# Fitting a minibinder to an actinomycete carrier domain

The surface covered by our binder belonged to a carrier domain-containing protein from Actinomycetes. It ran across helices and loops, mixing hydrophobic side chains with charged and polar ones.

The target sequence was: MTTNDVLRALTPLISAHARHLPATASSALTADTRLEQDLRMDSMAIVHVLEDIEDTFGFAIPDERLAGVYTVGDLVDIVRSTSEAPERVA

The starting design, a 67-residue minibinder, was: SSYRRMLLIFLNYVEREEPDYETLEEMRENTRAKYDAVKDTGDEEAKDILEYMIEFLEERMEEAARQ

Co-folded model of the target and the binder:
Amino acid sequence: MTTNDVLRALTPLISAHARHLPATASSALTADTRLEQDLRMDSMAIVHVLEDIEDTFGFAIPDERLAGVYTVGDLVDIVRSTSEAPERVA
Amino acid sequence: SSYRRMLLIFLNYVEREEPDYETLEEMRENTRAKYDAVKDTGDEEAKDILEYMIEFLEERMEEAARQ
């Protein structure tokens, strides 16, 4: 899956827990969007997103990866590196 | 638990970003609100983790005030 494919899949999961979203005219998140600073998410909201990712993609995120979670792009990287093909043709 | 993962994310954030005093104070207020929400639920792990986070933030706030 491409970065953009993963970003599109993550957008509703992240948006469900964000305290502040960009203007509605452009609600697309970018890889550079910061989870705490830009979306006003605290550590628990981030945990909830991680749990939703695990449920959606069917894997467990190792604790080692938690130290690197700061931007939307970091979540994209976790999904791509941990899940090889969430939309695989069966 | 979710609270243990929350603690890990919190600690790495504070160490990497080194938030200023105002940010640390906001984080403390948010953490105290979570503590108040769980203090009567019997979840001792959550209570212990949130108390630790409050103390951690207060320590960092004192350090930031001395800068």

The binder's first helix lay across this surface, and its second helix added contacts. A script chose mutations in the binder and made each variant from the best design so far, which we call the parent. Every structure and outcome here was computed, and none was tested by experiment.

## 1. Position 30

The binder bearing asparagine 30 to histidine was predicted to stick to the target less well than the parent. On the second helix, Asn30 had hydrogen-bonded to target Asp42, whereas histidine only grazed target Arg19. The ring may have fitted this polar spot less well than the amide. We kept the starting design.

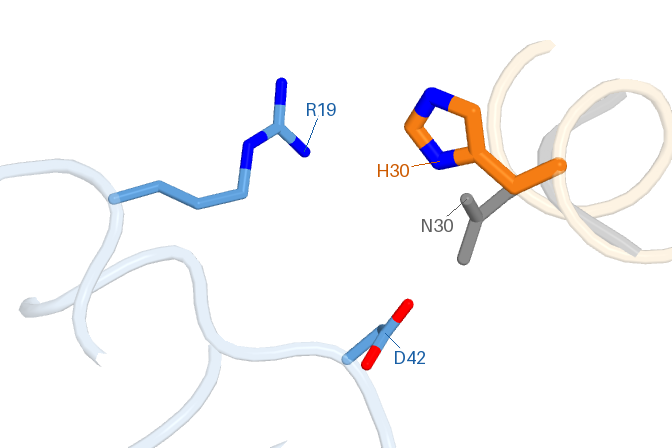
Asparagine 30 to histidine, with the old side chain gray, the new one orange, and target Arg19 and Asp42 blue. Only one of the repeated predictions is pictured each time, with dashes for its possible hydrogen bonds; the text counts only contacts that most of the models share.

## 2. Positions 2, 13 and 16

Serine 2 to tyrosine, tyrosine 13 to glutamine and arginine 16 to methionine probably loosened the modelled binding, and the parent stayed.

On the first helix, position 2 traded a hydrogen bond to target Glu51 for packing against Met44, Val47 and His48. Gln13 lost touch with target Tyr70, while Met16 rested against that ring without arginine's hydrogen bond. Binder Tyr3 and Asn30 lost contacts too, so no single cause stood out.

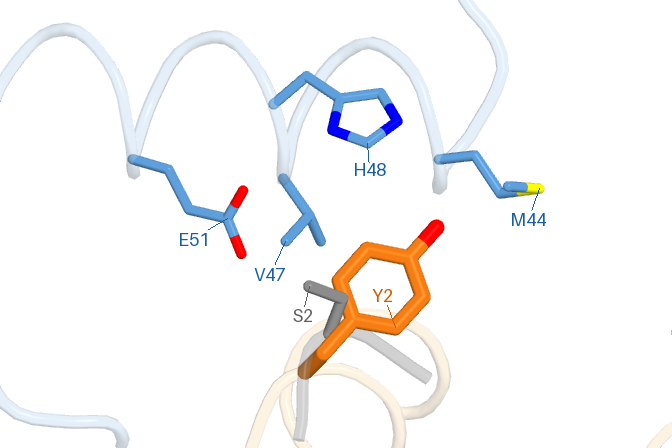
Serine 2 to tyrosine, with target Met44, Val47, His48 and Glu51.

## 3. Positions 2, 13 and 16

With serine 2 to proline, tyrosine 13 to phenylalanine and arginine 16 to aspartate in place, the binder plausibly bound better, according to the prediction. This variant became the parent.

Pro2 gave up target Glu51 to lean on Met44, and proline generally suits the start of a helix. Phe13 added target Gln37 to its contacts with Glu36 and Tyr70. Asp16 preserved both packing and hydrogen bonding with target Tyr70. Any of these mutations might have contributed.

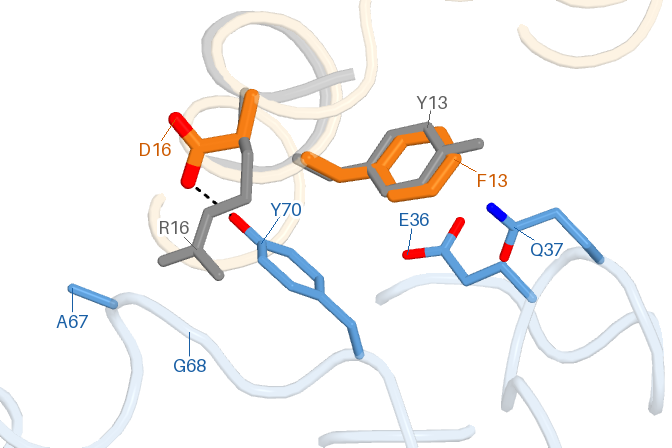
Tyrosine 13 to phenylalanine and arginine 16 to aspartate, with target Glu36, Gln37 and Tyr70.

## 4. Position 9

In silico, isoleucine 9 to phenylalanine sharply lowered the expected affinity, so isoleucine stayed. It had sat against target Ser43 and Ile46. The ring also reached target Val47, Leu50, Leu66 and Val69, while binder Asn30 lost its hydrogen bond. Touching more of the target did not help, perhaps because the ring crowded the interface.

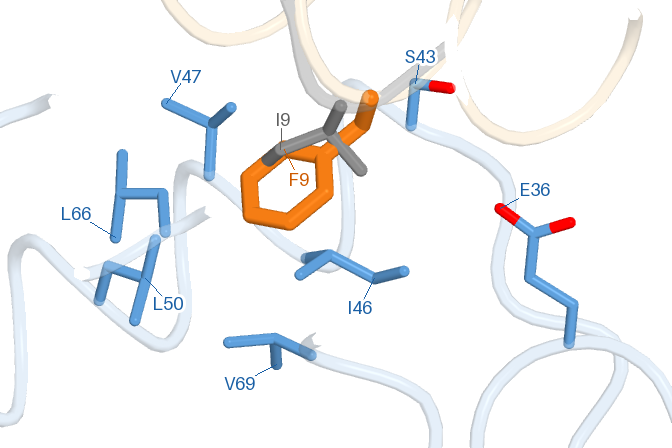
Isoleucine 9 to phenylalanine, with target Ser43, Ile46, Val47, Leu50, Leu66 and Val69.

## 5. Position 10

Here we examined phenylalanine 10 to proline. Predicted binding was greatly diminished, and the variant was dropped. The backbone of Phe10 had hydrogen-bonded to target Ser43, but with proline the binder could not be placed reliably. Proline lacks a backbone amide hydrogen, and it likely disrupted the middle of the first helix.

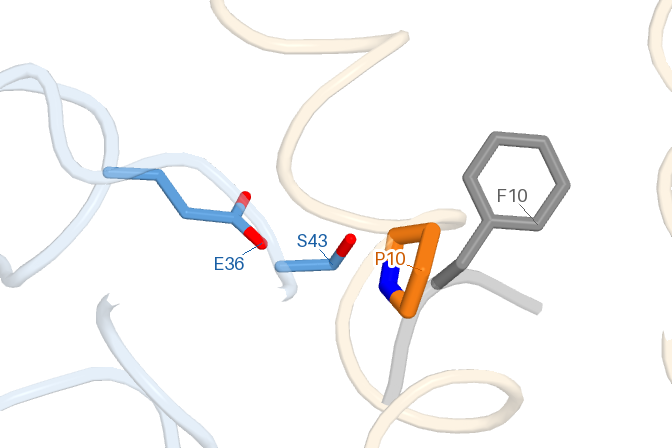
Phenylalanine 10 to proline, with target Glu36 and Ser43.

## 6. Positions 12, 26 and 34

With asparagine 12 to histidine, glutamate 26 to aspartate and lysine 34 to serine, the binder appeared to underperform the parent in predicted binding, and was set aside.

His12 and Asp26 kept their predecessors' contacts. Ser34, however, lost lysine's salt bridge to target Asp42, and binder Asn30 switched from that aspartate to target Arg19. The missing charge pair was a reasonable suspect, though it was not tested alone.

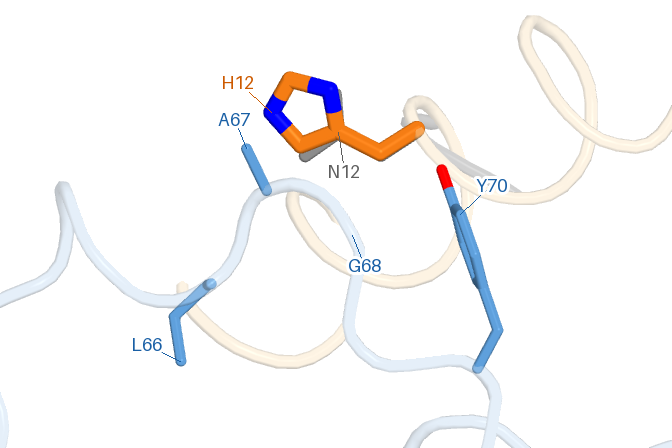
Asparagine 12 to histidine, with target Ala67, Gly68 and Tyr70.

## 7. Position 12

The binder bearing asparagine 12 to serine was predicted to stick better than the parent, and replaced it. Serine retained the packing against target Ala67 and the backbone hydrogen bond to Tyr70. It added hydrogen bonds to the backbone of target Gly68 and to Tyr70. Its short side chain seemed to put a hydroxyl just where this loop could use one.

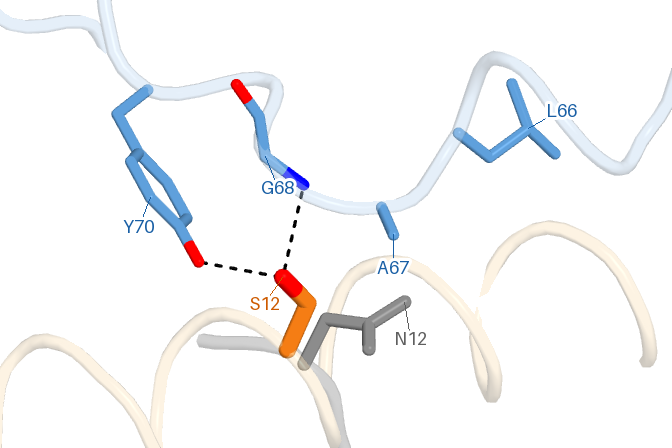
Asparagine 12 to serine, with target Ala67, Gly68 and Tyr70.

## 8. Position 13

Phenylalanine 13 to isoleucine probably left the modelled binder holding on far less tightly, so phenylalanine remained. The ring had spanned target Glu36, Gln37 and Tyr70. Isoleucine reached only Tyr70, and binder Asn30 lost its bond to target Asp42. A shorter, branched side chain apparently could not cover the same patch.

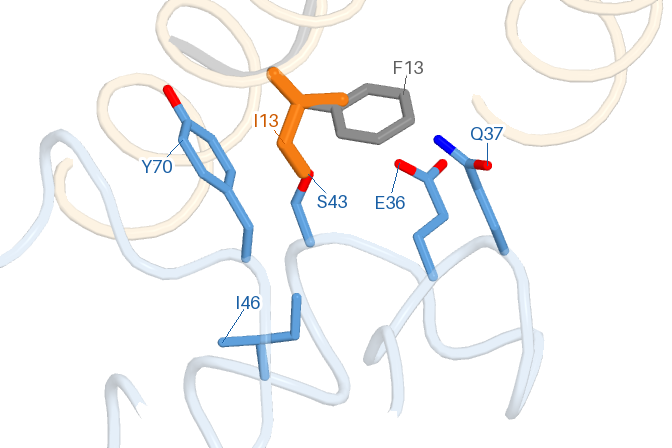
Phenylalanine 13 to isoleucine, with target Glu36, Gln37 and Tyr70.

## 9. Positions 5, 6 and 17

With arginine 5 to glutamate, methionine 6 to lysine and glutamate 17 to tyrosine, the binder plausibly bound far worse, as computed. No dependable binding position emerged, and we kept the parent.

Arg5 had formed salt bridges with target Glu54 and Asp63, Met6 had rested on target Ser43 and Met44, and Glu17 had hydrogen-bonded to target Gln37. Reversing the charge at position 5 might have caused repulsion, although the other mutations could also have hurt.

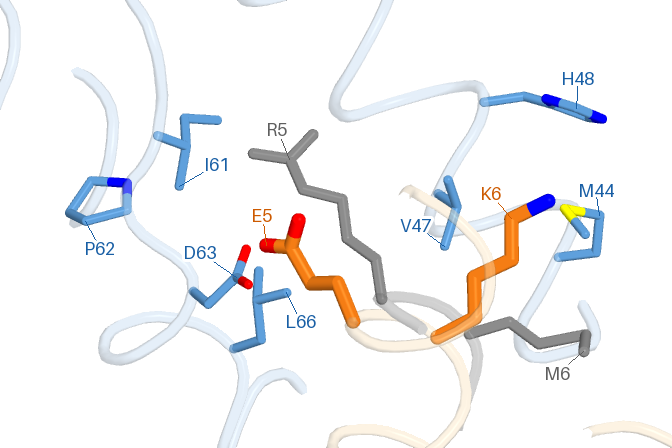
Arginine 5 to glutamate and methionine 6 to lysine, laid onto the parent's pose, with target Met44, Val47, Asp63 and Leu66.

## 10. Positions 6, 9 and 13

In silico, methionine 6 to glutamate, isoleucine 9 to threonine and phenylalanine 13 to histidine greatly lowered the expected affinity. The parent stood.

The variant's placement was too uncertain for us to read contacts. Side chains that had covered target Ser43, Met44, Ile46 and Tyr70 all became more polar, which presumably stripped the first helix of much of its hydrophobic face.

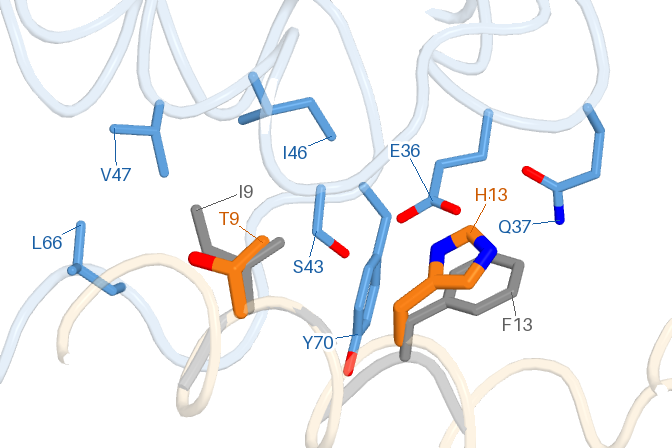
Isoleucine 9 to threonine and phenylalanine 13 to histidine, laid onto the parent's pose, with target Glu36, Ser43, Ile46 and Tyr70.

## 11. Position 13

Here we looked at phenylalanine 13 to tyrosine. Predicted binding was essentially unaffected, and phenylalanine stayed. Both rings lay against target Glu36, Gln37 and Tyr70, so the hydroxyl seemed to matter little. That hinted that the gain in variant 3 owed more to position 2 or 16.

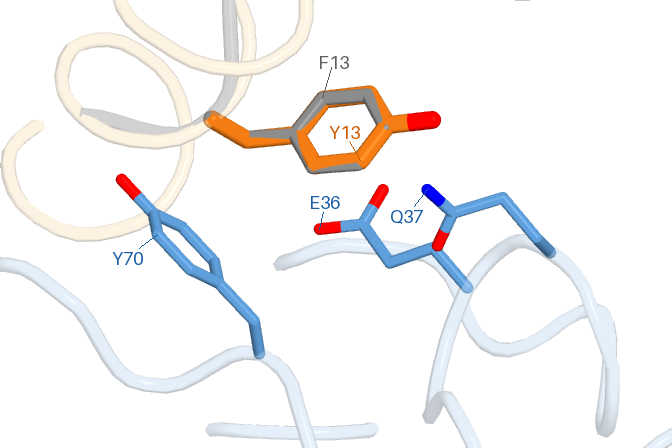
Phenylalanine 13 to tyrosine, with target Glu36, Gln37 and Tyr70.

## 12. Position 5

With arginine 5 to tyrosine in place, the binder appeared to fall far short of the parent in predicted affinity, and was discarded.

Tyrosine hydrogen-bonded to target Asp63 and still touched Leu66, but lost the salt bridges to Glu54 and Asp63, the bond to Ile61's backbone and the contact with Val47. Binder Pro2 and Leu8 lost their packing too. Arginine's reach and positive charge likely anchored this end of the helix.

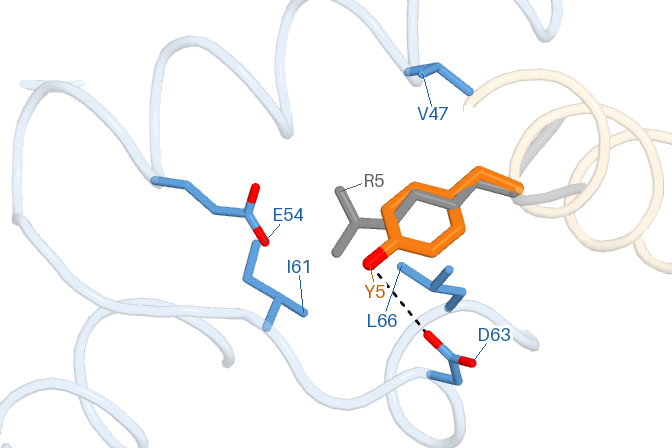
Arginine 5 to tyrosine, with target Val47, Glu54, Ile61, Asp63 and Leu66.

## 13. Position 23

The binder bearing threonine 23 to methionine was predicted to stick better, and became the parent. On the second helix, threonine had made no consistent contact, whereas methionine settled against target Glu36 and Gln37, probably thanks to its length and flexibility. Binder Glu17 also gained packing against target Tyr70. Binder Asn30 lost its bond to target Asp42, suggesting that this bond was dispensable.

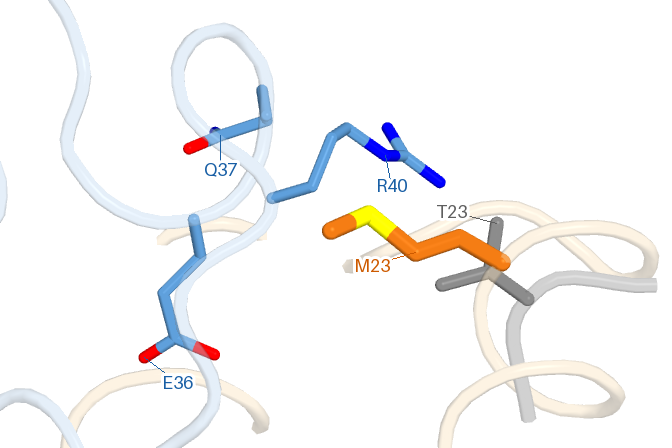
Threonine 23 to methionine, with target Glu36, Gln37 and Arg40.

## 14. Position 13

Phenylalanine 13 to methionine probably made the modelled binding far looser, and was not carried forward. Methionine kept target Glu36 and Tyr70 but lost Gln37, while binder Lys34 gained contact with target Met44. As with isoleucine, hydrophobicity alone seemed a poor substitute for a flat, rigid ring.

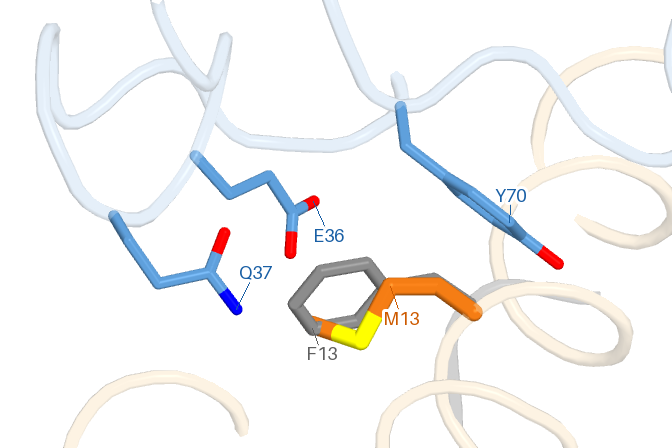
Phenylalanine 13 to methionine, with target Glu36, Gln37 and Tyr70.

## 15. Positions 13, 23 and 34

With phenylalanine 13 to tyrosine, methionine 23 to threonine and lysine 34 to tyrosine, the binder plausibly bound worse in the prediction, so the parent remained.

Tyr13 kept the ring's contacts, but Thr23 let go of target Glu36 and Gln37, and binder Glu17 left target Tyr70. Tyr34 exchanged the salt bridge with target Asp42 for a hydrogen bond and packing, also touching Met44. Earlier variants pointed to the loss of methionine, though Tyr34's share was unknown.

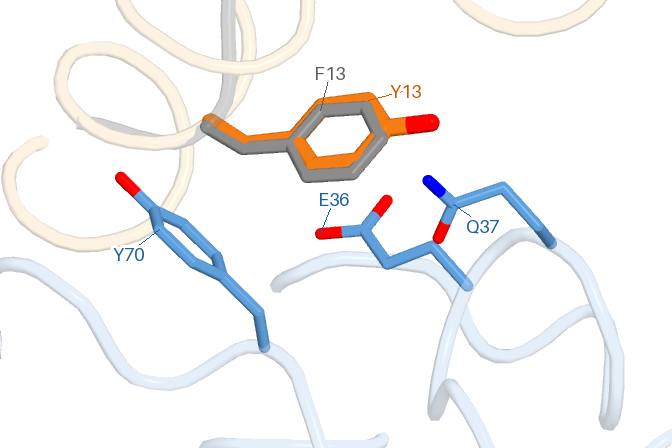
Phenylalanine 13 to tyrosine, with target Glu36, Gln37 and Tyr70.

## 16. Position 26

In silico, glutamate 26 to aspartate left the expected affinity about the same, and glutamate stayed. The shorter acid lost the salt bridge to target Arg40 and merely brushed it. Meanwhile, binder Phe10 and Asn30 regained hydrogen bonds to target Ser43 and Asp42, respectively. Perhaps those compensated, or perhaps the bridge was worth little.

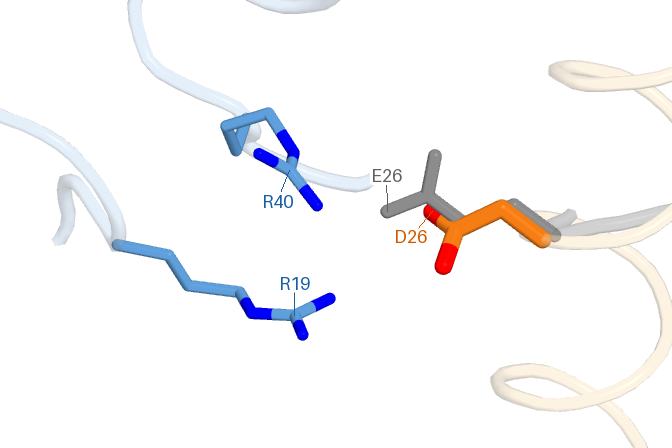
Glutamate 26 to aspartate, with target Arg19 and Arg40.

## 17. Positions 12, 17 and 26

Here we examined serine 12 to methionine, glutamate 17 to serine and glutamate 26 to tryptophan. Predicted binding was greatly diminished, and we kept the parent.

Met12 lost serine's added hydrogen bonds to target Gly68 and Tyr70. Ser17 left target Tyr70 and scarcely reached Gln37, which binder Met23 also released. Trp26 lay against target Arg40 without a salt bridge. These losses may have added up.

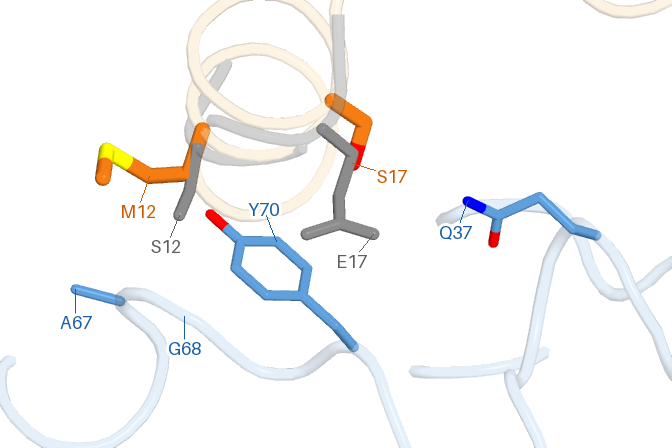
Serine 12 to methionine and glutamate 17 to serine, with target Gln37, Ala67, Gly68 and Tyr70.

## What the target wanted

The best design was variant 13, with a confidently modelled interface and far better predicted binding than the start. It had acquired Pro2, Ser12, Phe13, Asp16 and Met23.

Its sequence was: SPYRRMLLIFLSFVEDEEPDYEMLEEMRENTRAKYDAVKDTGDEEAKDILEYMIEFLEERMEEAARQ

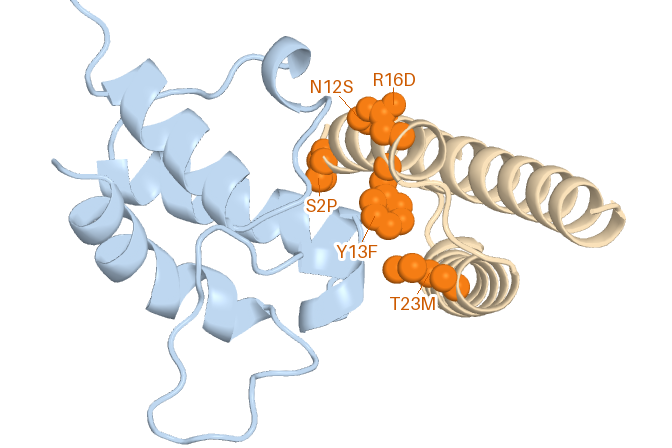
The final complex, with the target pale blue, the binder pale orange, and side chains that differed from the start as orange spheres.

On the binder's first helix, the predictions favored arginine at position 5, facing target Glu54 and Asp63, and hydrophobic Met6 and Ile9 over target Ser43, Met44 and Ile46. They favored a small hydrogen-bonding serine at 12, beside the target's Gly68 loop, and phenylalanine or tyrosine at 13, across target Glu36, Gln37 and Tyr70. Pro2 and Asp16 had support only as part of a group.

On the second helix, they favored methionine's reach at 23, accepted either acid at 26, and leaned, less certainly, toward lysine at 34, opposite target Asp42.

The predictions argued against removing the positive charge at 5, a bulky ring at 9, proline at 10, aliphatic side chains at 13, histidine at 30, and making the binder's hydrophobic face polar.